# Refining a minibinder against the flagellar protein FliJ

The surface of Photobacterium FliJ that this binder covers is helical, mixing hydrophobic side chains with many glutamines and several charged residues. The binder is a 79-residue miniprotein.

Target sequence: MMKGRLKAVSQLQQIAEQQRDRHGQHFARQQDQVGFFAQQLQALAGLKSGCQQEGSAGLNALALQNTTQVNSMLSRLISHQQHEMALMHAESQRTKKALEQSQVKVKGLETVMERWQAKQRYEQAKKEQKFIEDLINARCKLKKI

Starting binder sequence: MRRRRRRFRESIRLFAEVLRYLRRNFPRNPSLPSREFLRALEDILRPSFRSLARRYGSPGDPEDRPIERLLRRIERLLR

Predicted starting complex, target first:
């Protein structure tokens, strides 16, 4: 009876661990992507700043117009990428919650497994102690008589 | 899935709009850092677009062909 339950819980634990690993890998990829967006935004901000400084030093209307248009286009790009990063971050937070829930499930199954294995070891040790005691008692009985 | 694909296409249109403007005005805009500016912008954005295409598109998806054509045009522009 206990052996069948232990096998069933072990199989459930394996499935839960696979789900946790899948969520973990997914979360790690999402975190890498968020980091990439952050680096991209920093680089874009640098490009925009450099362009603005040169535009402020512009000497004619055409140069000023071109610089203003480029800055406007970079601002739109930066705003768009900021939005994409925010969406990825929100997705990653949902994946993080799923990962945390799967970790709780894995730990719960580990605890059940440990309790049942400990019980099985205790019962086996108890049987071994009784066997030894019976053997000693039988031997002592034979020798005194 | 349709909302993500729409945002993906919007990202491509914006990138292409920026590059098209810069290519058209590159010889006339003394405040632009020439070929180096265009390359820096491509390097910043190309991995993002490829990552999005991988997540939302299938291999051979007709909607991904504009991305590949855009990337080839950028490579030719930067030669």

Every structure and effect on binding described here comes from computation, not from laboratory measurement. Each mutant is built on the best design so far and compared with it, and substitutions always refer to the binder.

## 1. Y21G

Versus the starting design, Y21G is predicted to bind worse. Glycine removes an aromatic side chain from binder helix 1 and generally destabilizes helices. Either could matter, but neither design has a reliable placement on FliJ, so contacts cannot settle the cause.

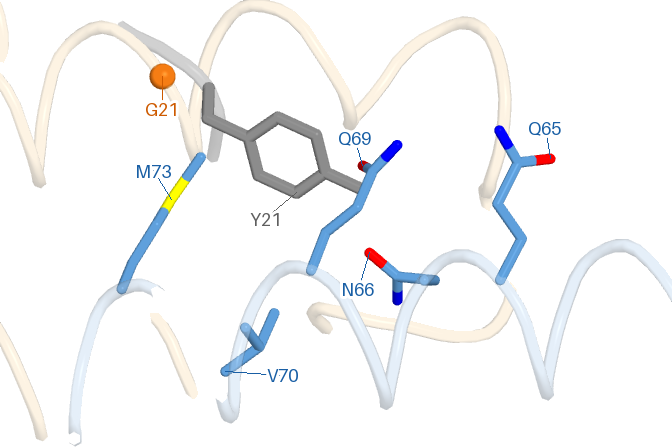
Y21G, with the old side chain in gray, the new residue in orange, and target Gln65, Asn66, Gln69, Val70 and Met73 in blue. Each close-up shows one of several predicted models, with close polar atoms joined by dashes; some don't hold up in repeat predictions, and the text doesn't count them.

## 2. R7I+L14Y+V18Y

Modelled binding by R7I+L14Y+V18Y trails that of the starting design. Helix 1 loses a positive charge and acquires two bulky rings. The binding mode remains uncertain, and no single substitution can be blamed.

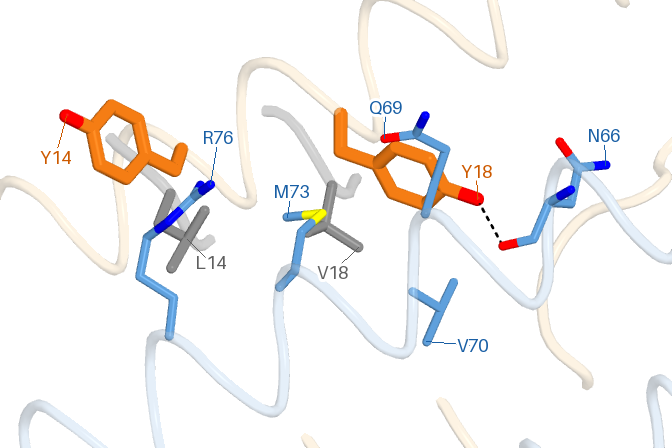
L14Y and V18Y near target Asn66, Gln69, Val70, Met73 and Arg76, with the old binder superimposed on the new pose.

## 3. R55Q

Computed affinity following R55Q is essentially unchanged. Exchanging a charged side chain in helix 2 for a neutral amide still yields no trustworthy placement, and the starting design stays.

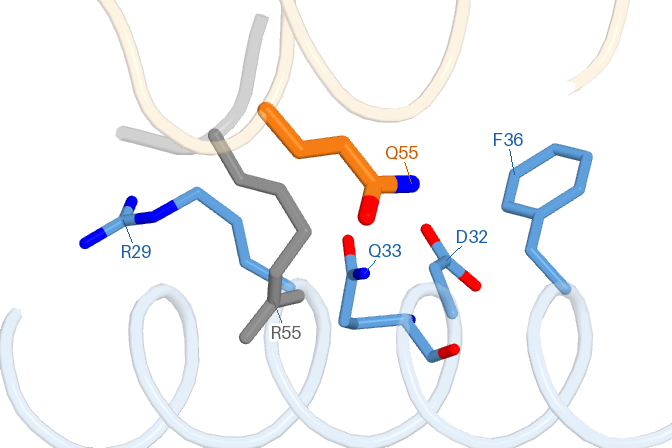
R55Q near target Arg29, Asp32, Gln33 and Phe36, with the old binder superimposed on the new pose.

## 4. P47R+S48T+L52Y

The predicted effect of P47R+S48T+L52Y is favorable for binding. The binder now takes a definite position: its Arg47 rests against target Phe36, its Thr48 grazes target Phe36 and Gln40, and its Tyr52 has no consistent partner. Removing a proline may let helix 2 form more regularly, although that change is not tested alone. All three substitutions carry forward.

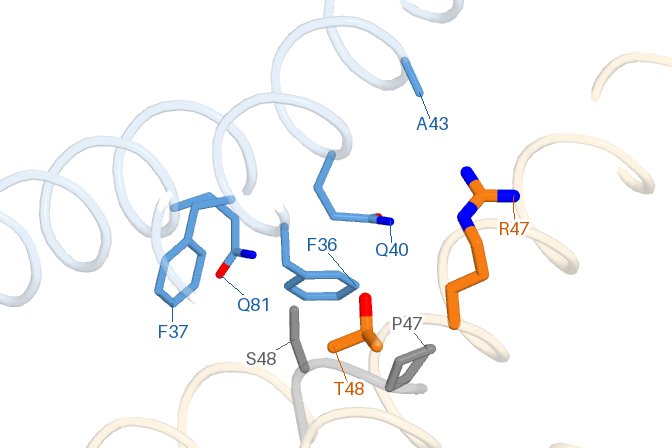
P47R and S48T with target Phe36, Phe37, Gln40, Ala43 and Gln81.

## 5. S11T

S11T is predicted to preserve affinity for the target. Binder Ser11 hydrogen-bonds to target His80 and Gln81. Threonine keeps a bond to His80 and adds packing there, but loses the Gln81 bond and a backbone bond to His80. The exchange appears even, and the mutant is set aside.

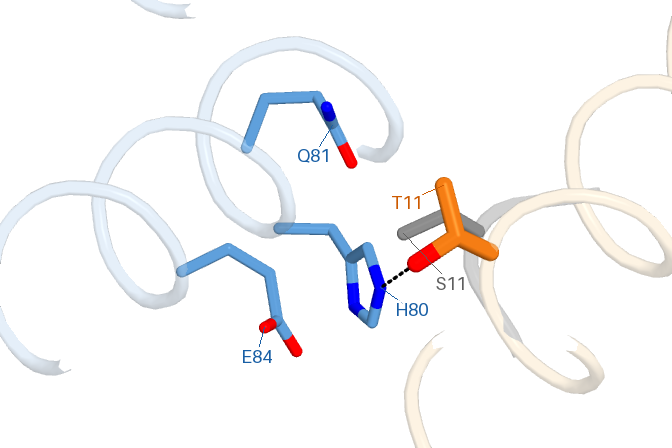
S11T beside target His80, Gln81 and Glu84.

## 6. R55Y

Versus the best design so far, R55Y is expected to bind better. Binder Arg55 touches and hydrogen-bonds to target Gln33, whereas tyrosine lies against target Arg29, Gln30, Gln33 and Met88. A broad ring plausibly suits the methionine and the carbon stems of these polar side chains. R55Y is kept.

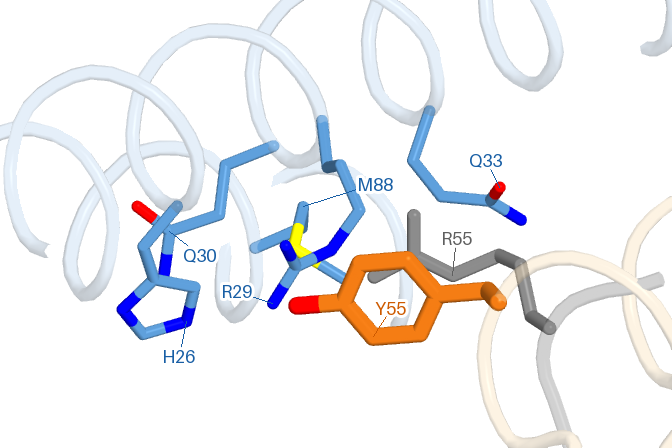
R55Y with target His26, Arg29, Gln30, Gln33 and Met88.

## 7. E17W

Predicted binding by E17W resembles that of the best design so far. Binder Glu17 forms a salt bridge with target Arg76, while tryptophan leans on target Met73 instead. The new hydrophobic contact may offset the lost charge pair, though other contacts also shift. Glu17 stays.

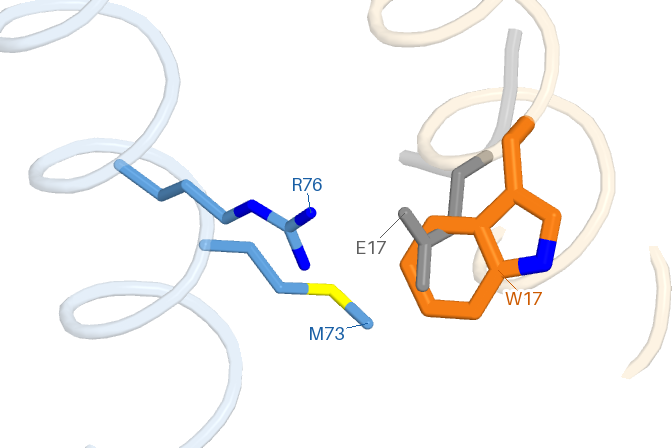
E17W beside target Met73 and Arg76.

## 8. Y21R

Computed affinity following Y21R turns out about the same. Binder Tyr21 hydrogen-bonds to target Asn66 and covers target Gln69, Val70 and Met73. Arginine gives these up and approaches the like charge of target Arg76. Those local changes do not explain the tie, though gains elsewhere, including a bond from binder Arg7 to target His83, may compensate. Tyr21 stays.

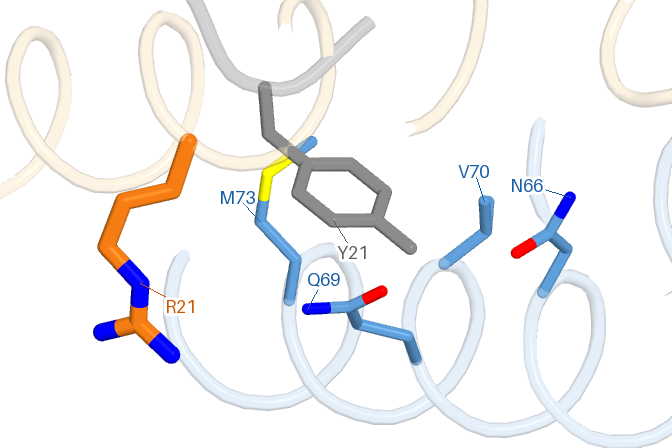
Y21R with target Asn66, Gln69, Val70 and Met73.

## 9. R7Y+L22A+Y55R

The modelled effect of R7Y+L22A+Y55R is neutral for binding. Binder position 7 loses its salt bridge to target Glu84 but adds packing and hydrogen bonds with target His80 and His83. Binder Ala22 makes no lasting contact, and Arg55 trades some of the ring's packing for a bond to target Gln33 and a salt bridge to target Glu91. Gains may mask losses, and none of the three is kept.

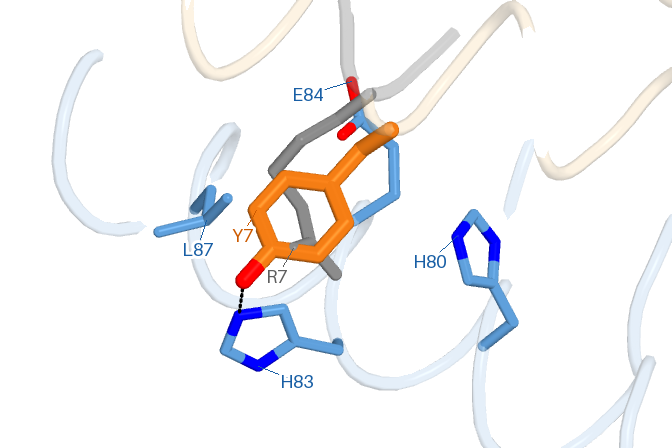
R7Y with target His80, His83, Glu84 and Leu87.

## 10. R20E+R23V+S31R

R20E+R23V+S31R is predicted to leave affinity much as it was. Binder positions 20 and 23 have no stable contact before or after, and Arg31 in the loop only brushes target Glu54. Such peripheral positions fit the neutral result, and the mutant is dropped.

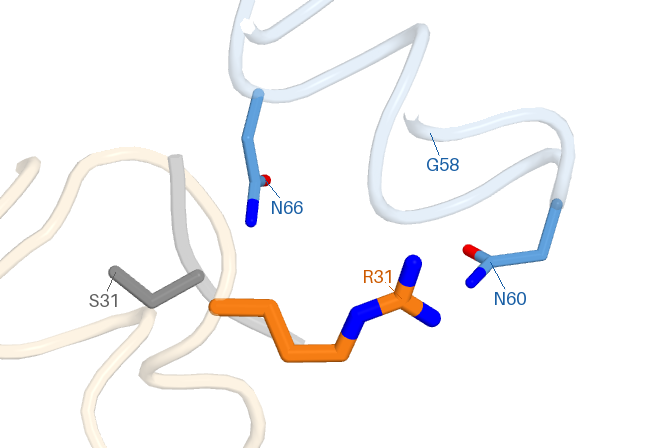
S31R with target Gly58, Asn60 and Asn66.

## 11. R7L+F15L+I44V

Versus the best design so far, R7L+F15L+I44V is expected to bind about equally well. Binder position 7 moves from target Glu84 and Leu87 to His80 and His83. Binder Leu15 keeps target Leu77 but loses Leu44, and binder Val44 keeps target Leu44 and Leu47 but loses Gln40 and Ala43. The smaller side chains may retain enough hydrophobic packing, but nothing carries forward.

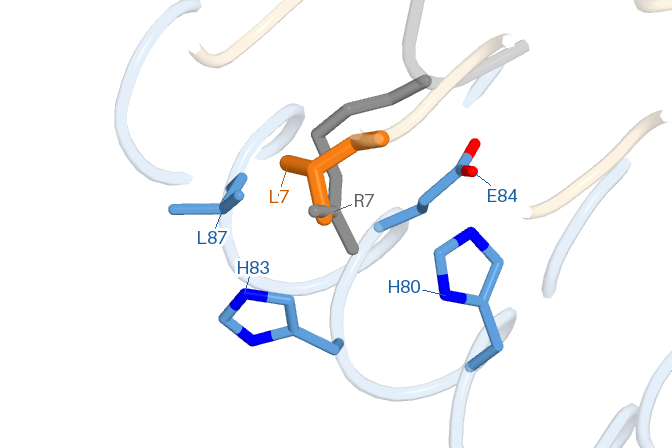
R7L with target His80, His83, Glu84 and Leu87.

## 12. S11T+L32S+I67F+E75R

Predicted binding by S11T+L32S+I67F+E75R far surpasses that of the best design so far. Binder Thr11 bonds to target His80 and Gln81 as serine does, and binder Ser32 has less contact with target Glu54 than leucine. Positions 67 and 75, in binder helix 3, make no persistent contact with FliJ.

These contacts do not account for so large a gain, and S11T alone is neutral in mutant 5. Elsewhere, however, binder Tyr52 now meets target Phe37 and hydrogen-bonds to target Gln81, suggesting an indirect change in how the binder sits. All four substitutions are kept.

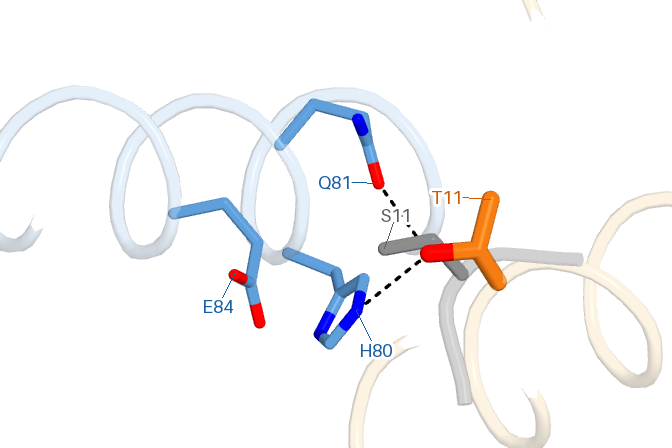
S11T with target His80, Gln81 and Glu84.

## 13. S51G

Computed affinity following S51G is lower. Binder Ser51 hydrogen-bonds to target Gln33 and sits against target Phe36, while glycine scarcely reaches either. Lost contacts and a more flexible helix 2 are both plausible causes. Ser51 stays.

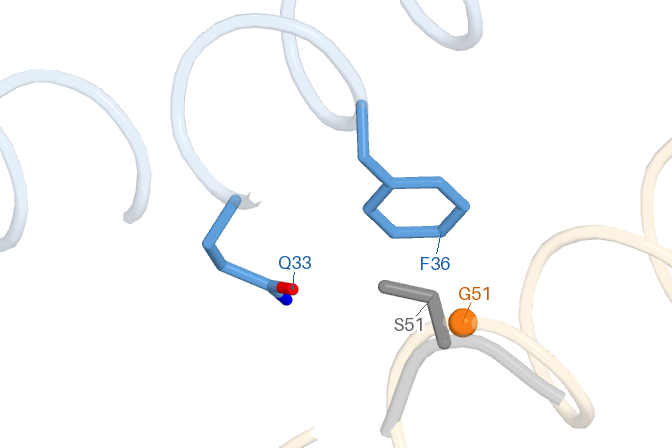
S51G beside target Gln33 and Phe36.

## 14. R7Y

The predicted effect of R7Y alone is unfavorable for binding. Tyrosine still touches target Glu84 but loses the salt bridge to it and the packing on target Leu87. Mutants 9 and 11 tolerate losing that bridge, perhaps because position 7 there engages target His80 and His83, which it does not here. Binder Arg7 stays.

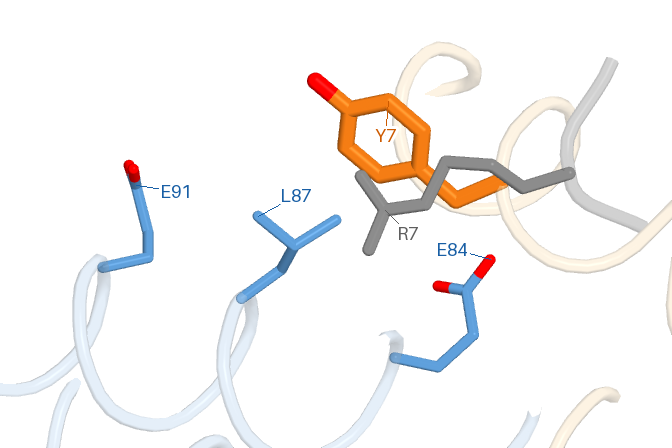
R7Y with target Glu84, Leu87 and Glu91.

## 15. R3K+F15K+N25H+S32T

R3K+F15K+N25H+S32T is predicted to reduce affinity for the target. Binder Lys15 keeps phenylalanine's contact with target Leu77 and adds a bond to target Gln40. Binder His25 engages target Asn66 more closely, while binder Lys3 and Thr32 have no regular partners. A charge beside a leucine may be costly, as may the lost bond from binder Ser34 to target Glu54, but the causes cannot be separated. The mutant is dropped.

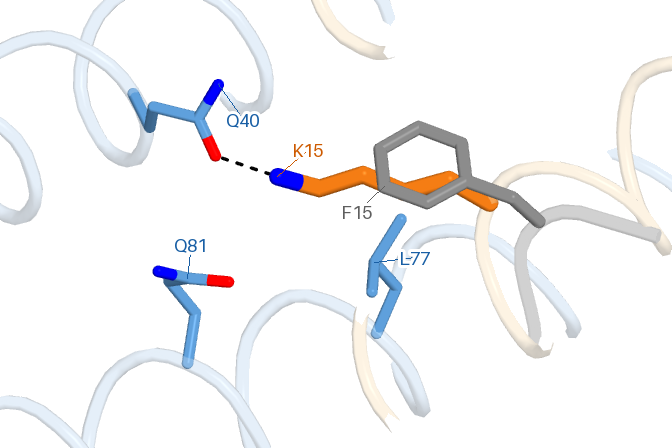
F15K with target Gln40, Leu77 and Gln81.

## 16. L14I+Y21F+Y55K

Versus the best design so far, L14I+Y21F+Y55K is predicted to bind far worse. Binder Ile14 keeps target His80 but loses Leu77. Binder Phe21 lacks the hydroxyl that bonds to target Asn66, and binder Lys55 replaces broad ring packing with a glancing contact on target Gln33. Weakening three separate sites probably adds up, and none of the substitutions is kept.

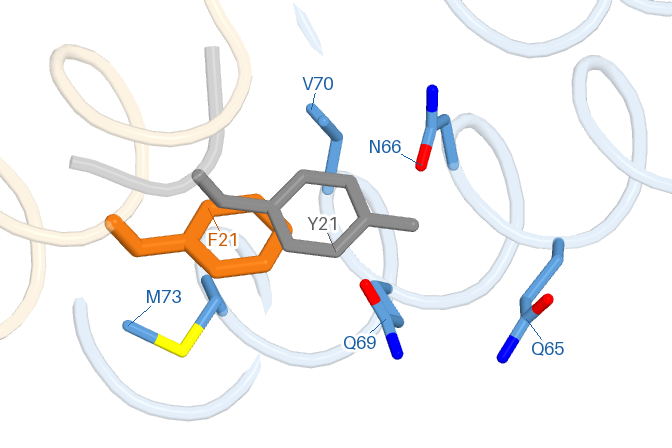
Y21F with target Gln65, Asn66, Gln69, Val70 and Met73.

## 17. S32W

Modelled binding by S32W surpasses that of the best design so far. Serine in the binder loop only skims target Glu54, whereas tryptophan settles against target Asn66 and Val70. Binder Asn25 also gains packing on that asparagine. The large indole ring likely buries surface that serine cannot reach, and S32W is kept.

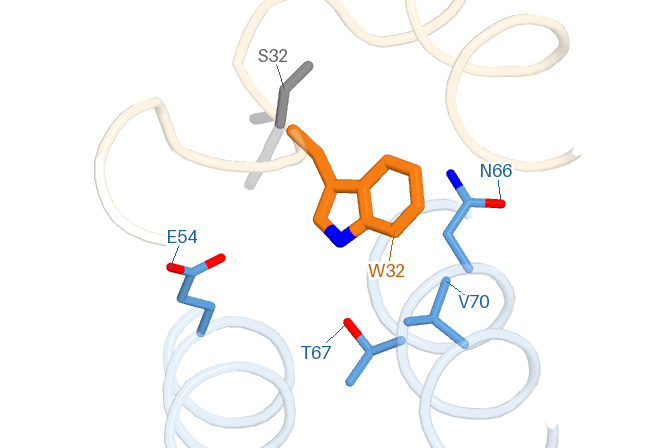
S32W with target Glu54, Asn66, Thr67 and Val70.

## 18. L14V+S34R+S51A

Computed affinity following L14V+S34R+S51A turns out much lower. Binder Val14 keeps target His80 but loses Leu77, and binder Arg34 forfeits serine's hydrogen bond to target Glu54 without forming a salt bridge. Binder Ala51 still touches target Phe36 but cannot bond to Gln33. Each loss may contribute, and the mutant is dropped.

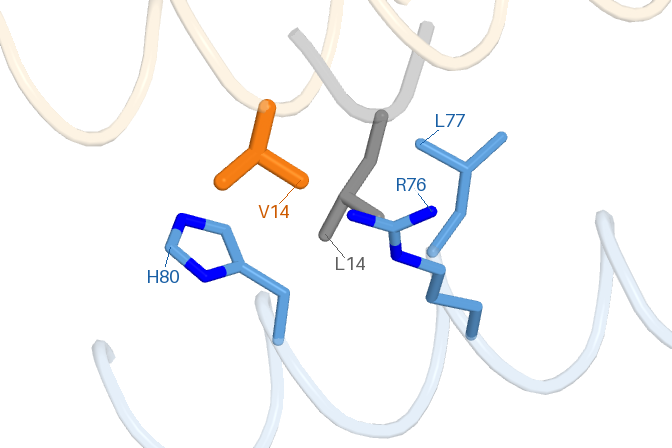
L14V beside target Arg76, Leu77 and His80.

## The best design and what FliJ wants from a binder

Mutant 17 is the best design overall and is predicted to bind far better than the start, with a confidently modelled interface. Relative to the start, it carries S11T+L32W+P47R+S48T+L52Y+R55Y+I67F+E75R.

Final binder sequence: MRRRRRRFRETIRLFAEVLRYLRRNFPRNPSWPSREFLRALEDILRRTFRSYARYYGSPGDPEDRPFERLLRRIRRLLR

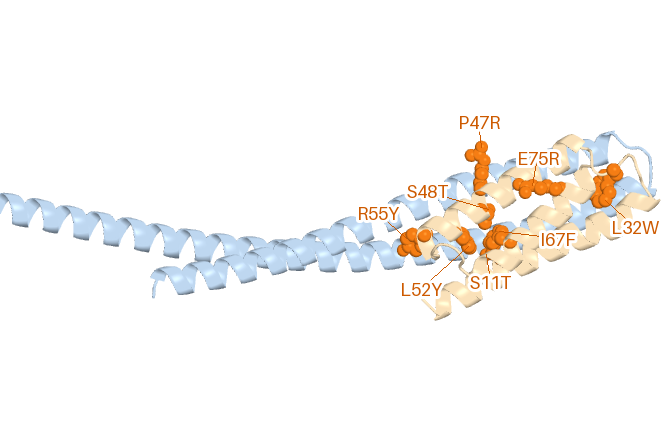
The whole final complex, with the target in pale blue, the binder in pale orange and side chains that differ from the start as orange spheres.

The predictions favor a hydrophobic center supplied by two binder helices. In helix 1, Leu14 and Phe15 cover target Leu77, and binder Val18 meets target Met73. In helix 2, Phe37, Leu41 and Ile44 gather around target Leu47.

Around that center, they favor large aromatic side chains. The clearest cases, each supported by a single substitution, are binder Tyr55 against target Arg29, Gln30, Gln33 and Met88, and binder Trp32 against target Asn66 and Val70. Binder Tyr21 and Tyr52 combine packing with hydrogen bonds, although position 21 tolerates arginine.

Small hydroxyl side chains suit the target's polar residues: binder Thr11 bonds to target His80 and Gln81, and binder Ser34, Thr48 and Ser51 bond to target Glu54, Gln40 and Gln33, respectively. Binder Arg7 lies along target Glu84 and Leu87. Binder Arg4 and Glu17 form salt bridges to target Glu91 and Arg76, though Glu17 appears replaceable.

The predictions argue against glycine at binder positions 21 and 51, and against tyrosine alone at 7. With less certainty, because the evidence comes from combined substitutions, they also disfavor proline at 47, lysine at 15 or 55, arginine at 34, and replacing Leu14 with a beta-branched residue that loses touch with target Leu77.